## The target and its site

The target is the terminase small subunit from Nitrosomonas, possibly a single domain of it. Small terminase subunits generally help phages recognize their own DNA for packaging.

Target sequence: MNKHKRGHWESSNKLQLTQKQEAFALGIVWGLNLSDAYRRAGYRGGCSKTINEAASRLYKNSKVIARIEELRRPIVERTQITLERHLEILEEIRDKAVEKSKYGIAINAHIALGRALGFY

The site combines greasy helical surface (L26, W30, I89, L90, I93, I105, A109) with basic side chains (R40, R78, K96, K100, K102) and a loop around I81. The starting binder is an 85-residue minibinder. Its helix 1 lies over W30 and R40, helix 2 runs from I81 to N108, and helix 4 covers I93 and K96.

Starting binder sequence: MKLNISEEEKEILLEVLYSQNKELIKRKATPEEALEAVMKVISTVSPAGIDAEKLLRELRREAEEEGAQNYVDVLDVVIDVLAGQ

Co-folded model of the target and the binder:
């Protein structure tokens, strides 16, 4: 569709990704498996084997690989919670679980707190 | 940390988190696995300004329908925390 972007600089690897390729790259970065990212990007497919093969080929496309790498660092940083807030939520979960007599959950939350603080 | 994230990126993020948790629900994940997955939802969506509570309530309904009691119990606790109960 974007024919005006063709030329010698396209052969030098400056071609923009299609909307579907971009959506696929985002899905991979956000943690979808290959087939799910492929389907969510809007690609049509037949059986699961055909979709897996097509998704694998798309994943190996050099422009898609470059876009995934470009997206991965800032998206991961953009969506991560601070350690302080993470610990606050775990403490609240532990205490709420005790109130509800869900002691297994309370223990699991307490262990998660210890691991985040480096006790074990 | 508040992030500028497009509505399309938010939609993809929610779909990924929902899919990952739905898989664990269908496998009747252990209480530890369930808590880890639910904490991942919270830690991932909070900086993006996405309301985790809505997604977690949808997952609770799915877990109840699947009979994944470990997930139901974990989600009840976590949803109450987020709702200020």
């Amino acid at each position: 569709m974007n024919k005006h972007k063709r030329g010698h600089w396209e052969s030098s690897n400056k071609l923009q990704l299609t909307q579907k390729q971009e959506a696929f790259a985002l899905g991979i970065v956000w943690g979808l498996n290959l087939s799910d990212a492929y389907r969510r990007a809007g690609y049509r497919g037949g059986c699961s084997k055909t979709i897996n093969e097509a998704a694998s080929r798309l994943y190996k496309n050099s422009k898609v690989i470059a876009r995934i790498e470009e997206l991965r660092r800032p998206i991961v940083e953009r969506t991560q919670i601070t350690l302080e807030r993470h610990l606050e939520i775990l403490e609240e979960i532990r205490d709420k679980a005790v109130e509800k007599s869900k002691y297994g959950i309370a223990i699991n939350a307490h262990i998660a707190l210890g691991r985040a603080l480096g006790f074990y | 940390m508040k992030l500028n994230i497009s509505e399309e990126e938010k939609e993809i993020l929610l779909e990924v988190l929902y899919s990952q948790n739905k898989e664990l629900i269908k496998r009747k994940a252990t209480p530890e696995e369930a808590l880890e997955a639910v904490m991942k939802v919270i830690s991932t969506v909070s900086p993006a300004g996405i309301d985790a509570e809505k997604l977690l309530r949808e997952l609770r309904r799915e877990a109840e329908e699947e009979g994944a009691q470990n997930y139901v119990d974990v989600l009840d606790v976590v949803i109450d925390v987020l709702a200020g109960q």

Everything below is an in silico prediction: structures and outcomes alike are computed by a model, not measured.

## Round 1: positions 9, 20 and 78

The changes are E to M at position 9, Q to W at position 20 and V to I at position 78. In the parent, binder E9 packs against target L26 and forms a salt bridge with R78, Q20 grazes W30, and V78 packs on I93.

With these three changes, the overall complex is predicted to be more loosely bound, so the parent stays. The model places none of the new side chains reliably. A likely factor is that methionine, being uncharged, cannot pair with R78.

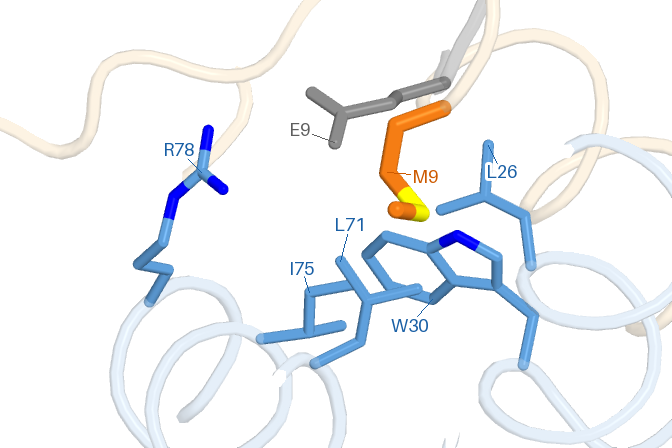
E to M at position 9, laid onto the earlier design's pose, with the old side chain in gray, the new one in orange and target residues including L26, W30 and R78 in blue. In every panel, a dashed line is a polar contact in that particular model; the discussion ignores those that don't recur across predictions.

## Round 2: positions 9, 20 and 35

The changes are E to K at position 9, Q to L at position 20 and L to A at position 35. Positions 9 and 20 have the contacts described above; L35, on helix 2, packs against I93, N108 and A109.

As a result of this trio, predicted affinity toward the target is lost, and the parent is kept. Again the new side chains have no dependable placement. Lysine probably repels R78, and alanine offers less greasy surface than leucine, though the round cannot separate the two effects.

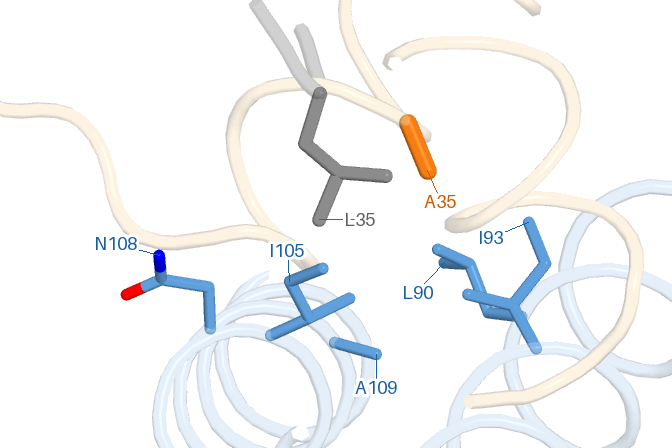
L to A at position 35, laid onto the earlier design's pose, near I93, N108 and A109.

## Round 3: positions 47 and 81

The changes are P to G at position 47 and V to Y at position 81. P47 packs on T79, Q80 and I81, while V81, on helix 4, packs on E92, I93 and K96.

Introduced into the parent, the pair produces a predicted gain in binding, and both changes carry forward. G47 keeps only light contact with R78, T79 and I81. Y81 holds all three of its neighbors and adds a hydrogen bond to E92, which may account for part of the gain. Elsewhere, S43 now hydrogen-bonds to H86, while L35 no longer packs on I93.

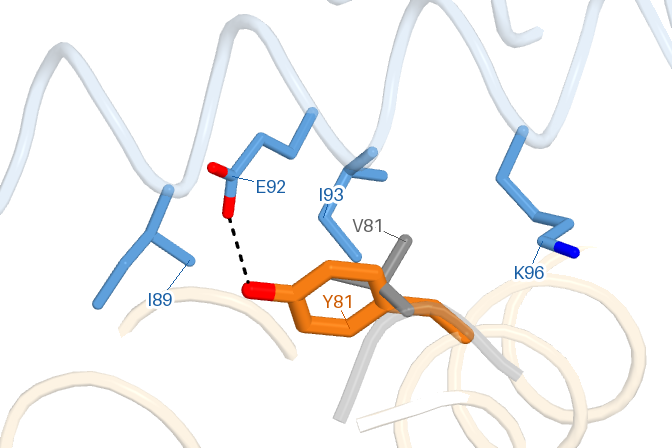
V to Y at position 81, with E92, I93 and K96.

## Round 4: positions 35 and 73

The changes are L to R at position 35 and D to N at position 73. L35 packs on N108 and A109; D73, on helix 4, forms a salt bridge with K102.

Under this pair, the predicted affinity moves sharply downward, and the parent is retained. Neither new side chain is confidently positioned. Arginine probably suits the greasy spot poorly, and neutral asparagine cannot form a salt bridge with K102.

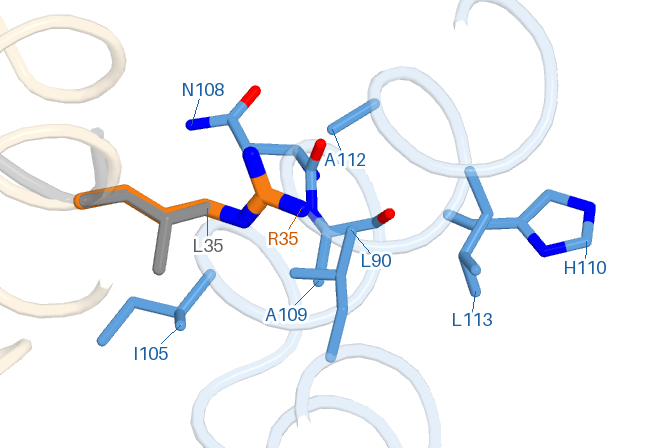
L to R at position 35, laid onto the earlier design's pose, near I105, N108 and A109.

## Round 5: positions 3, 15 and 35

The changes are L to Q at position 3, E to Y at position 15 and L to Q at position 35. L3 packs on R78. E15 packs on L32 and pairs with R40, despite lying near the like-charged D36. L35 sits against N108 and A109.

Once this variant is adopted, the binder is predicted to hold the target far more loosely; the parent remains. No new contacts can be read with confidence. Losing the negative charge opposite R40 and the greasy side chain at position 35 are both plausible causes.

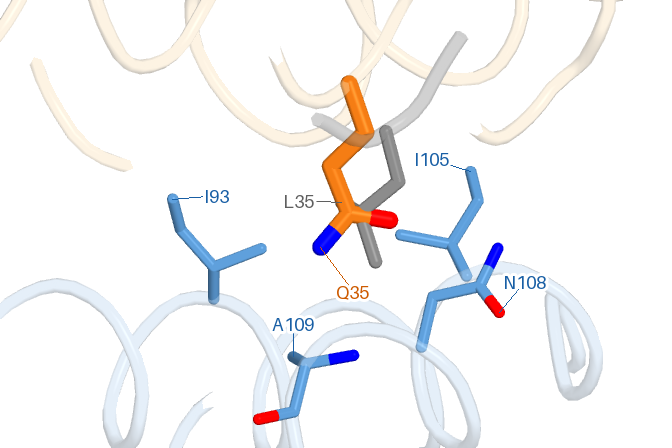
L to Q at position 35, with I93, I105, N108 and A109.

## Round 6: positions 8, 9 and 80

The changes are E to L at position 8, E to K at position 9 and D to F at position 80. E8 lightly touches A23 and R40, E9 packs on L26 and W30, and D80 packs on K96 and K100 while forming salt bridges with both.

Grafting the three onto the parent greatly loosens its predicted grip on the target, so none is kept. The new side chains lack a trustworthy pose. Phenylalanine cannot replace the charge that D80 offers the two lysines, which probably contributes.

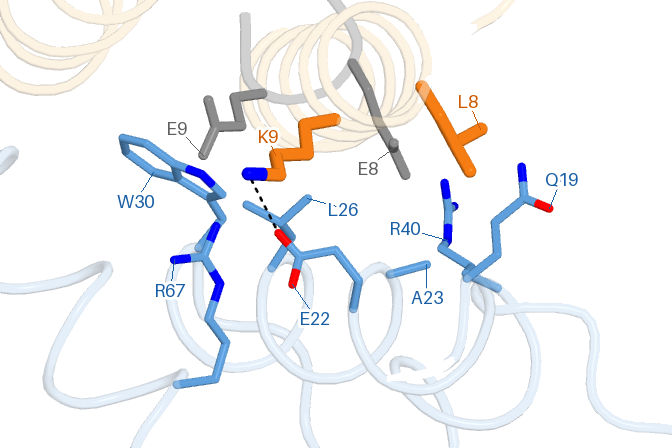
E to K at position 9 and E to L at position 8, with target residues including L26, W30 and R40.

## Round 7: positions 16 and 43

The changes are V to I at position 16 and S to D at position 43. V16 packs on G31 and L32; S43 packs on I81 and hydrogen-bonds to H86.

With both in place, the overall complex is predicted to be more loosely bound, and the parent stands. D43 keeps its contacts and also packs on H86, but I16 settles into no lasting contact. The bulkier isoleucine may fit poorly beside G31 and L32.

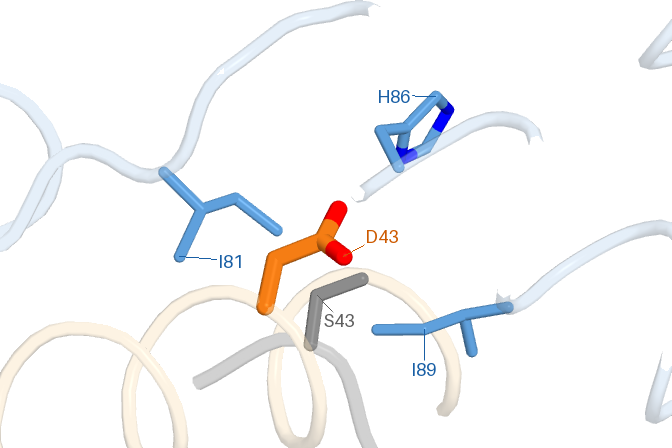
S to D at position 43, with I81, H86 and I89.

## Round 8: positions 16, 32 and 43

The changes are V to A at position 16, E to Y at position 32 and, once more, S to D at position 43. V16 and S43 have the contacts just described, and E32 packs on N108.

As a result of this combination, predicted affinity is gained, and all three changes join the parent. A16 still packs on G31 and L32, and D43 keeps I81 and H86. Y32 spreads over N108, I111, A112 and R115, a broader contact that probably helps. Q20 also hydrogen-bonds to the backbone of G31. The separate contributions remain unresolved.

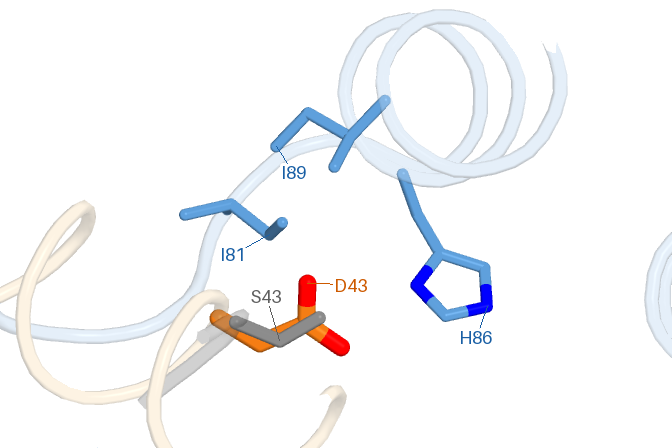
S to D at position 43, with I81, H86 and I89.

## Round 9: position 31

The single change is P to E at position 31, on helix 2, where proline only brushes N108.

Introduced into the parent, it produces a predicted gain in binding and is carried forward. E31 packs on G104 and I105, and hydrogen-bonds to N108 and to the backbone of I105. These polar contacts, beyond the reach of a proline side chain, likely explain the gain. K2 also picks up a hydrogen bond to the backbone of Q80.

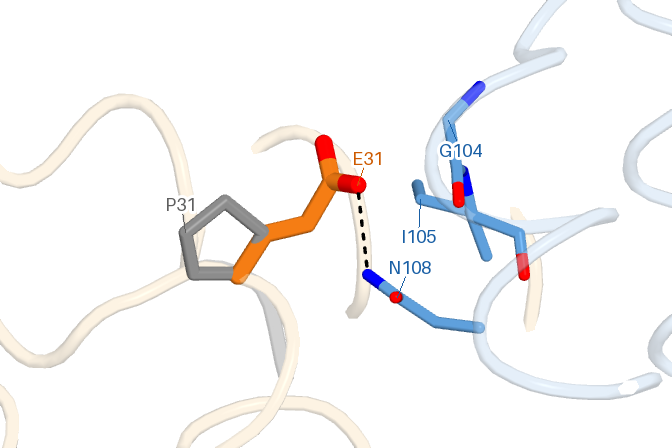
P to E at position 31, with G104, I105 and N108.

## Round 10: position 11

The single change is E to D at position 11, on helix 1, where glutamate forms a salt bridge with R40.

Under this change, the predicted affinity barely moves, and the parent is kept. D11 only skims R40, and K2 loses its hydrogen bond to Q80. The shorter acid probably reaches less far, yet the salt bridge appears to matter little to the prediction.

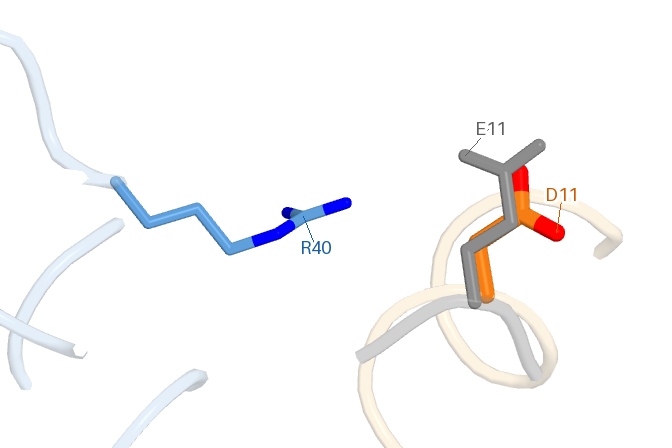
E to D at position 11, with R40.

## Round 11: positions 8 and 48

The changes are E to L at position 8 and A to H at position 48. E8 now forms a salt bridge with R40, while A48 lightly touches R78 and T79.

Once this variant is adopted, the binder is predicted to hold the target more loosely, and the parent stays. H48 packs on W30, but L8 merely touches L26 and R40, and E9 loses its salt bridge with R78. Giving up charge pairing with the arginines may outweigh the new packing.

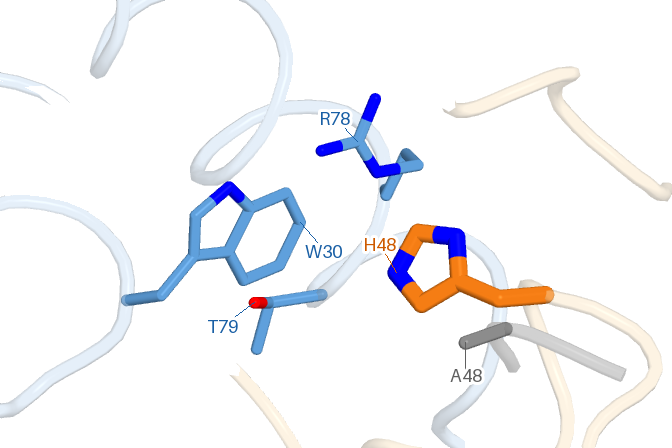
A to H at position 48, with W30, R78 and T79.

## Round 12: position 32

The single change is Y to H at position 32. Y32 packs on N108 and I111 and hydrogen-bonds to R115.

Grafting it onto the parent loosens the predicted grip on the target, so tyrosine stays. H32 retains only a faint touch on N108. The smaller, more polar ring probably covers this patch less well.

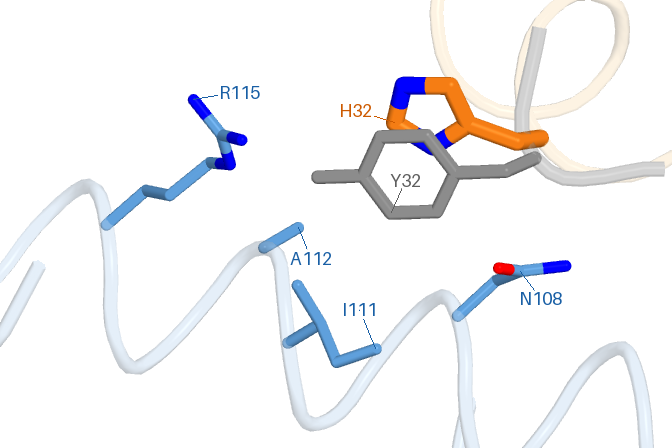
Y to H at position 32, with N108, I111, A112 and R115.

## Round 13: positions 9 and 46

The changes are E to D at position 9 and S to V at position 46. E9 packs on W30 and forms a salt bridge with R78; S46, on helix 2, lightly touches I81, R85 and I89.

With the pair, the overall complex is predicted to be more tightly bound, and both changes enter the parent. D9 keeps W30 but drops the salt bridge, whereas V46 packs on I81. That greasy contact is a plausible source of the gain, though the changes were not tested apart.

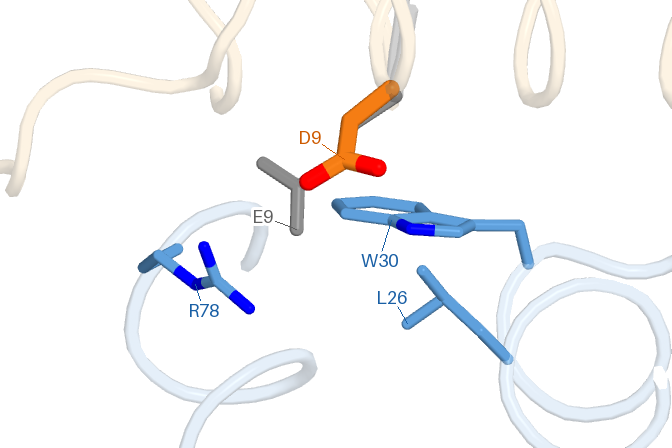
E to D at position 9, with L26, W30 and R78.

## Round 14: positions 2 and 11

The changes are K to R at position 2 and E to Y at position 11. K2 brushes E77 and Q80, and E11 brushes R40.

As a result of the two, predicted affinity is lost; the parent holds. R2 shifts to a slight touch on R78, a like charge, and Y11 finds no stable partner. Loss of the acid near R40 may also contribute.

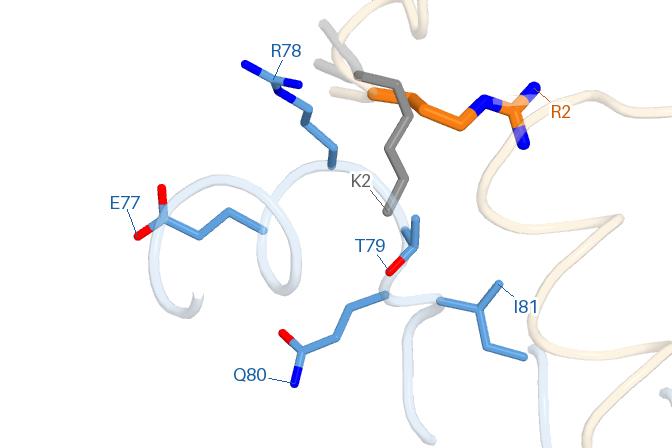
K to R at position 2, with target residues including E77, R78 and Q80.

## Round 15: positions 2 and 77

The changes are K to Y at position 2 and V to K at position 77. K2 makes the same light contacts as before, and V77, on helix 4, packs on K96, A97, K100 and K102.

Introduced into the parent, they produce a large predicted loss in binding and are dropped. Neither side chain is placed with confidence. A lysine facing three target lysines probably meets charge repulsion.

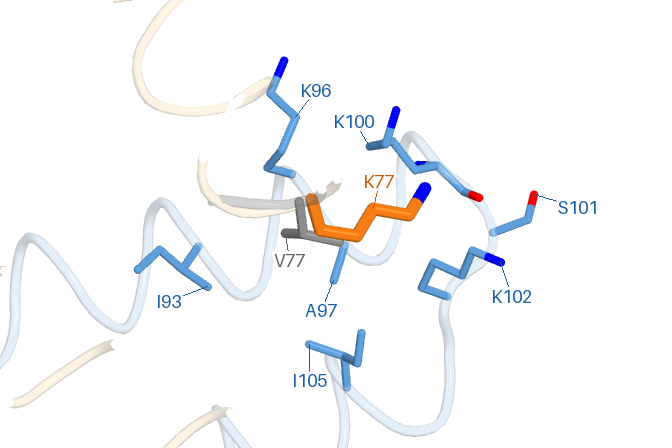
V to K at position 77, laid onto the earlier design's pose, with target residues including K96, A97, K100 and K102.

## Round 16: positions 4 and 9

The changes are N to E at position 4 and D to F at position 9. N4 grazes R78, and D9 packs on W30.

Under this pair, the predicted affinity moves sharply downward, and the parent remains. F9 turns to L26 and I75, while E4 has no lasting contact. L3 comes off R78, and I5 and I12 come off W30. The large aromatic ring may be displacing the neighbors that cover W30.

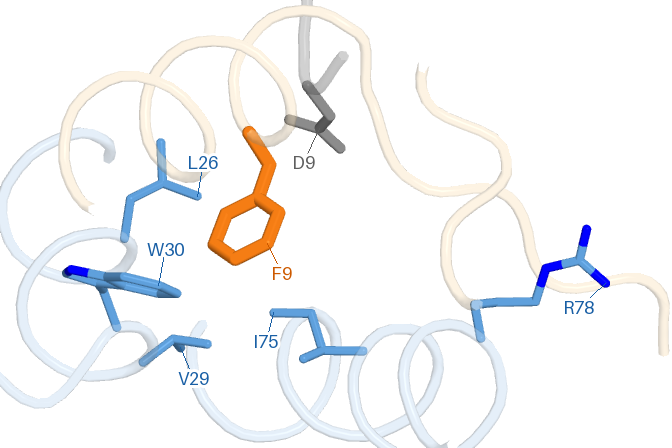
D to F at position 9, with target residues including L26, W30, I75 and R78.

## Round 17: position 74

The single change is V to I at position 74, on helix 4, where valine packs on I105.

Once this variant is adopted, the binder is predicted to hold the target far more loosely, so valine stays. I74 still packs on I105, and D80 even gains a salt bridge with K100. The contacts do not explain the drop.

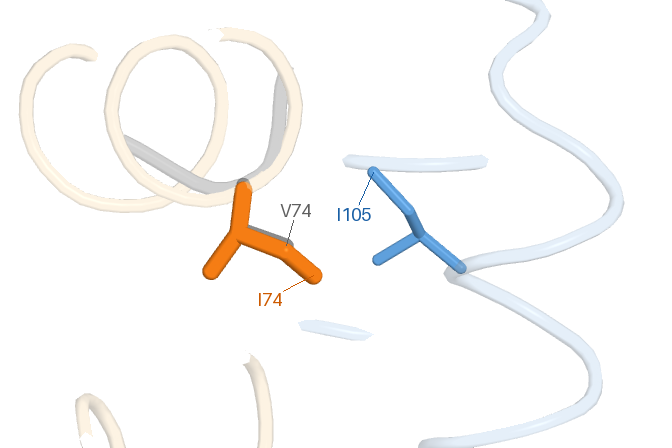
V to I at position 74, with I105.

## Round 18: positions 74 and 78

The changes are V to Q at position 74 and V to H at position 78. V74 packs on I105, and V78 lightly touches I93.

Grafting both onto the parent greatly loosens its predicted grip, and neither is kept. The model gives no reliable placement for either side chain. Polar groups probably suit these greasy neighbors poorly.

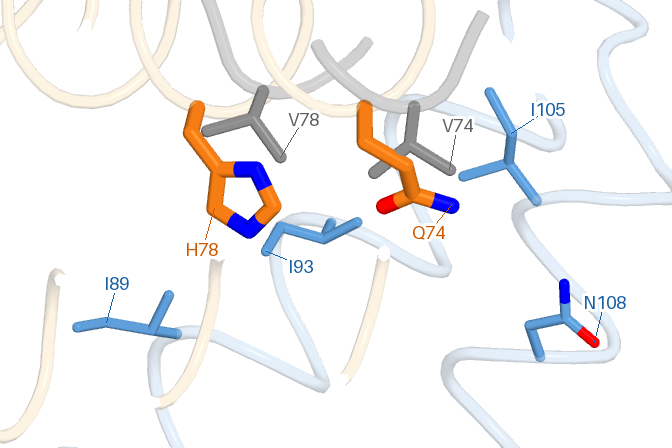
V to H at position 78 and V to Q at position 74, with I89, I93, I105 and N108.

## Round 19: positions 31 and 47

The changes are E to V at position 31 and G to P at position 47. E31 packs on G104 and I105 and hydrogen-bonds to N108 and the I105 backbone; G47 lightly touches R78, T79 and I81.

With these two, the overall complex is predicted to be much more loosely bound, and the parent stands. V31 packs on I105 and N108 but cannot form the side-chain hydrogen bonds. P47 makes no steady contact, and D43 and V46 both come away from I81. Either change could be responsible.

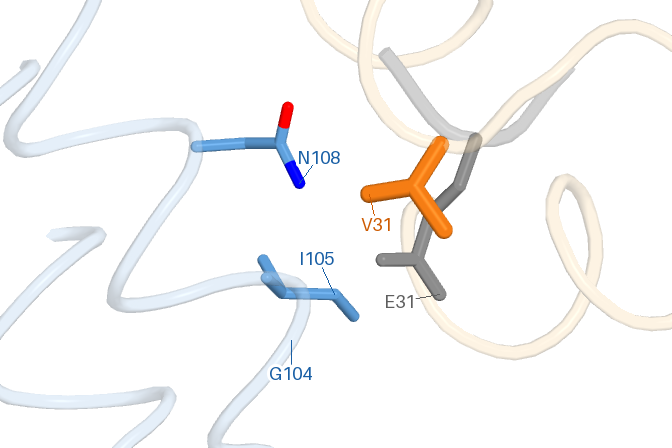
E to V at position 31, with G104, I105 and N108.

## The best design

The parent from round 13 is the overall best, and is predicted to bind far better than the starting design. It carries D9, A16, E31, Y32, D43, V46, G47 and Y81.

Final binder sequence: MKLNISEEDKEILLEALYSQNKELIKRKATEYEALEAVMKVIDTVVGAGIDAEKLLRELRREAEEEGAQNYVDVLDVVIDYLAGQ

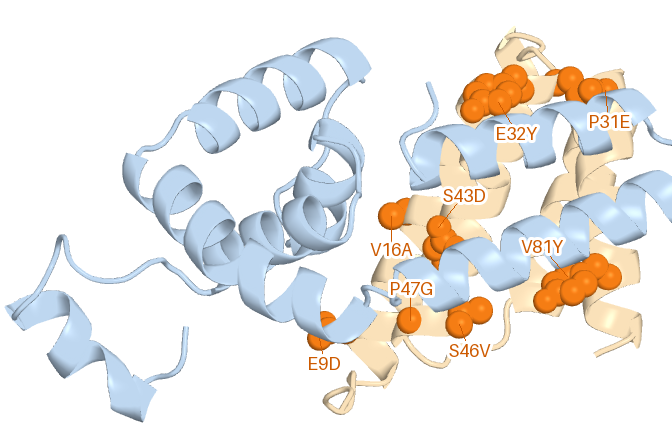
The whole final complex, with the target in pale blue, the binder in pale orange and the side chains that differ from the start as orange spheres.

## What this target wants from a binder

The clearest lessons come from changes made alone. The predictions favor glutamate at position 31, hydrogen-bonding to N108 and the I105 backbone, and tyrosine rather than histidine at position 32, covering N108 and reaching R115. They favor valine at position 74: even isoleucine costs a great deal, for reasons the contacts do not show. At position 11, glutamate and aspartate are about equal.

Other lessons rest on combined changes and are less certain. Leucine looks best at position 35, since alanine, arginine and glutamine all appear in weaker variants. Position 9 seems to want an acid near W30 and R78; methionine, lysine and phenylalanine all coincide with losses. Alanine at position 16 appears in a gain and isoleucine in a loss, which hints at limited room beside G31 and L32. Tyrosine at position 81, reaching E92, and valine at position 46, against I81, each arrive with a gain. Aspartate at position 43 appears in both a loss and a gain, so its own value is open.

Around this core, the predictions favor keeping acids at positions 8 and 15 toward R40, and at positions 73 and 80 toward K102, K96 and K100. Position 77 appears to call for a greasy side chain. What to avoid is positive charge facing the target's lysines and arginines, polar groups against I105 and A109, and added bulk where the fit is already close.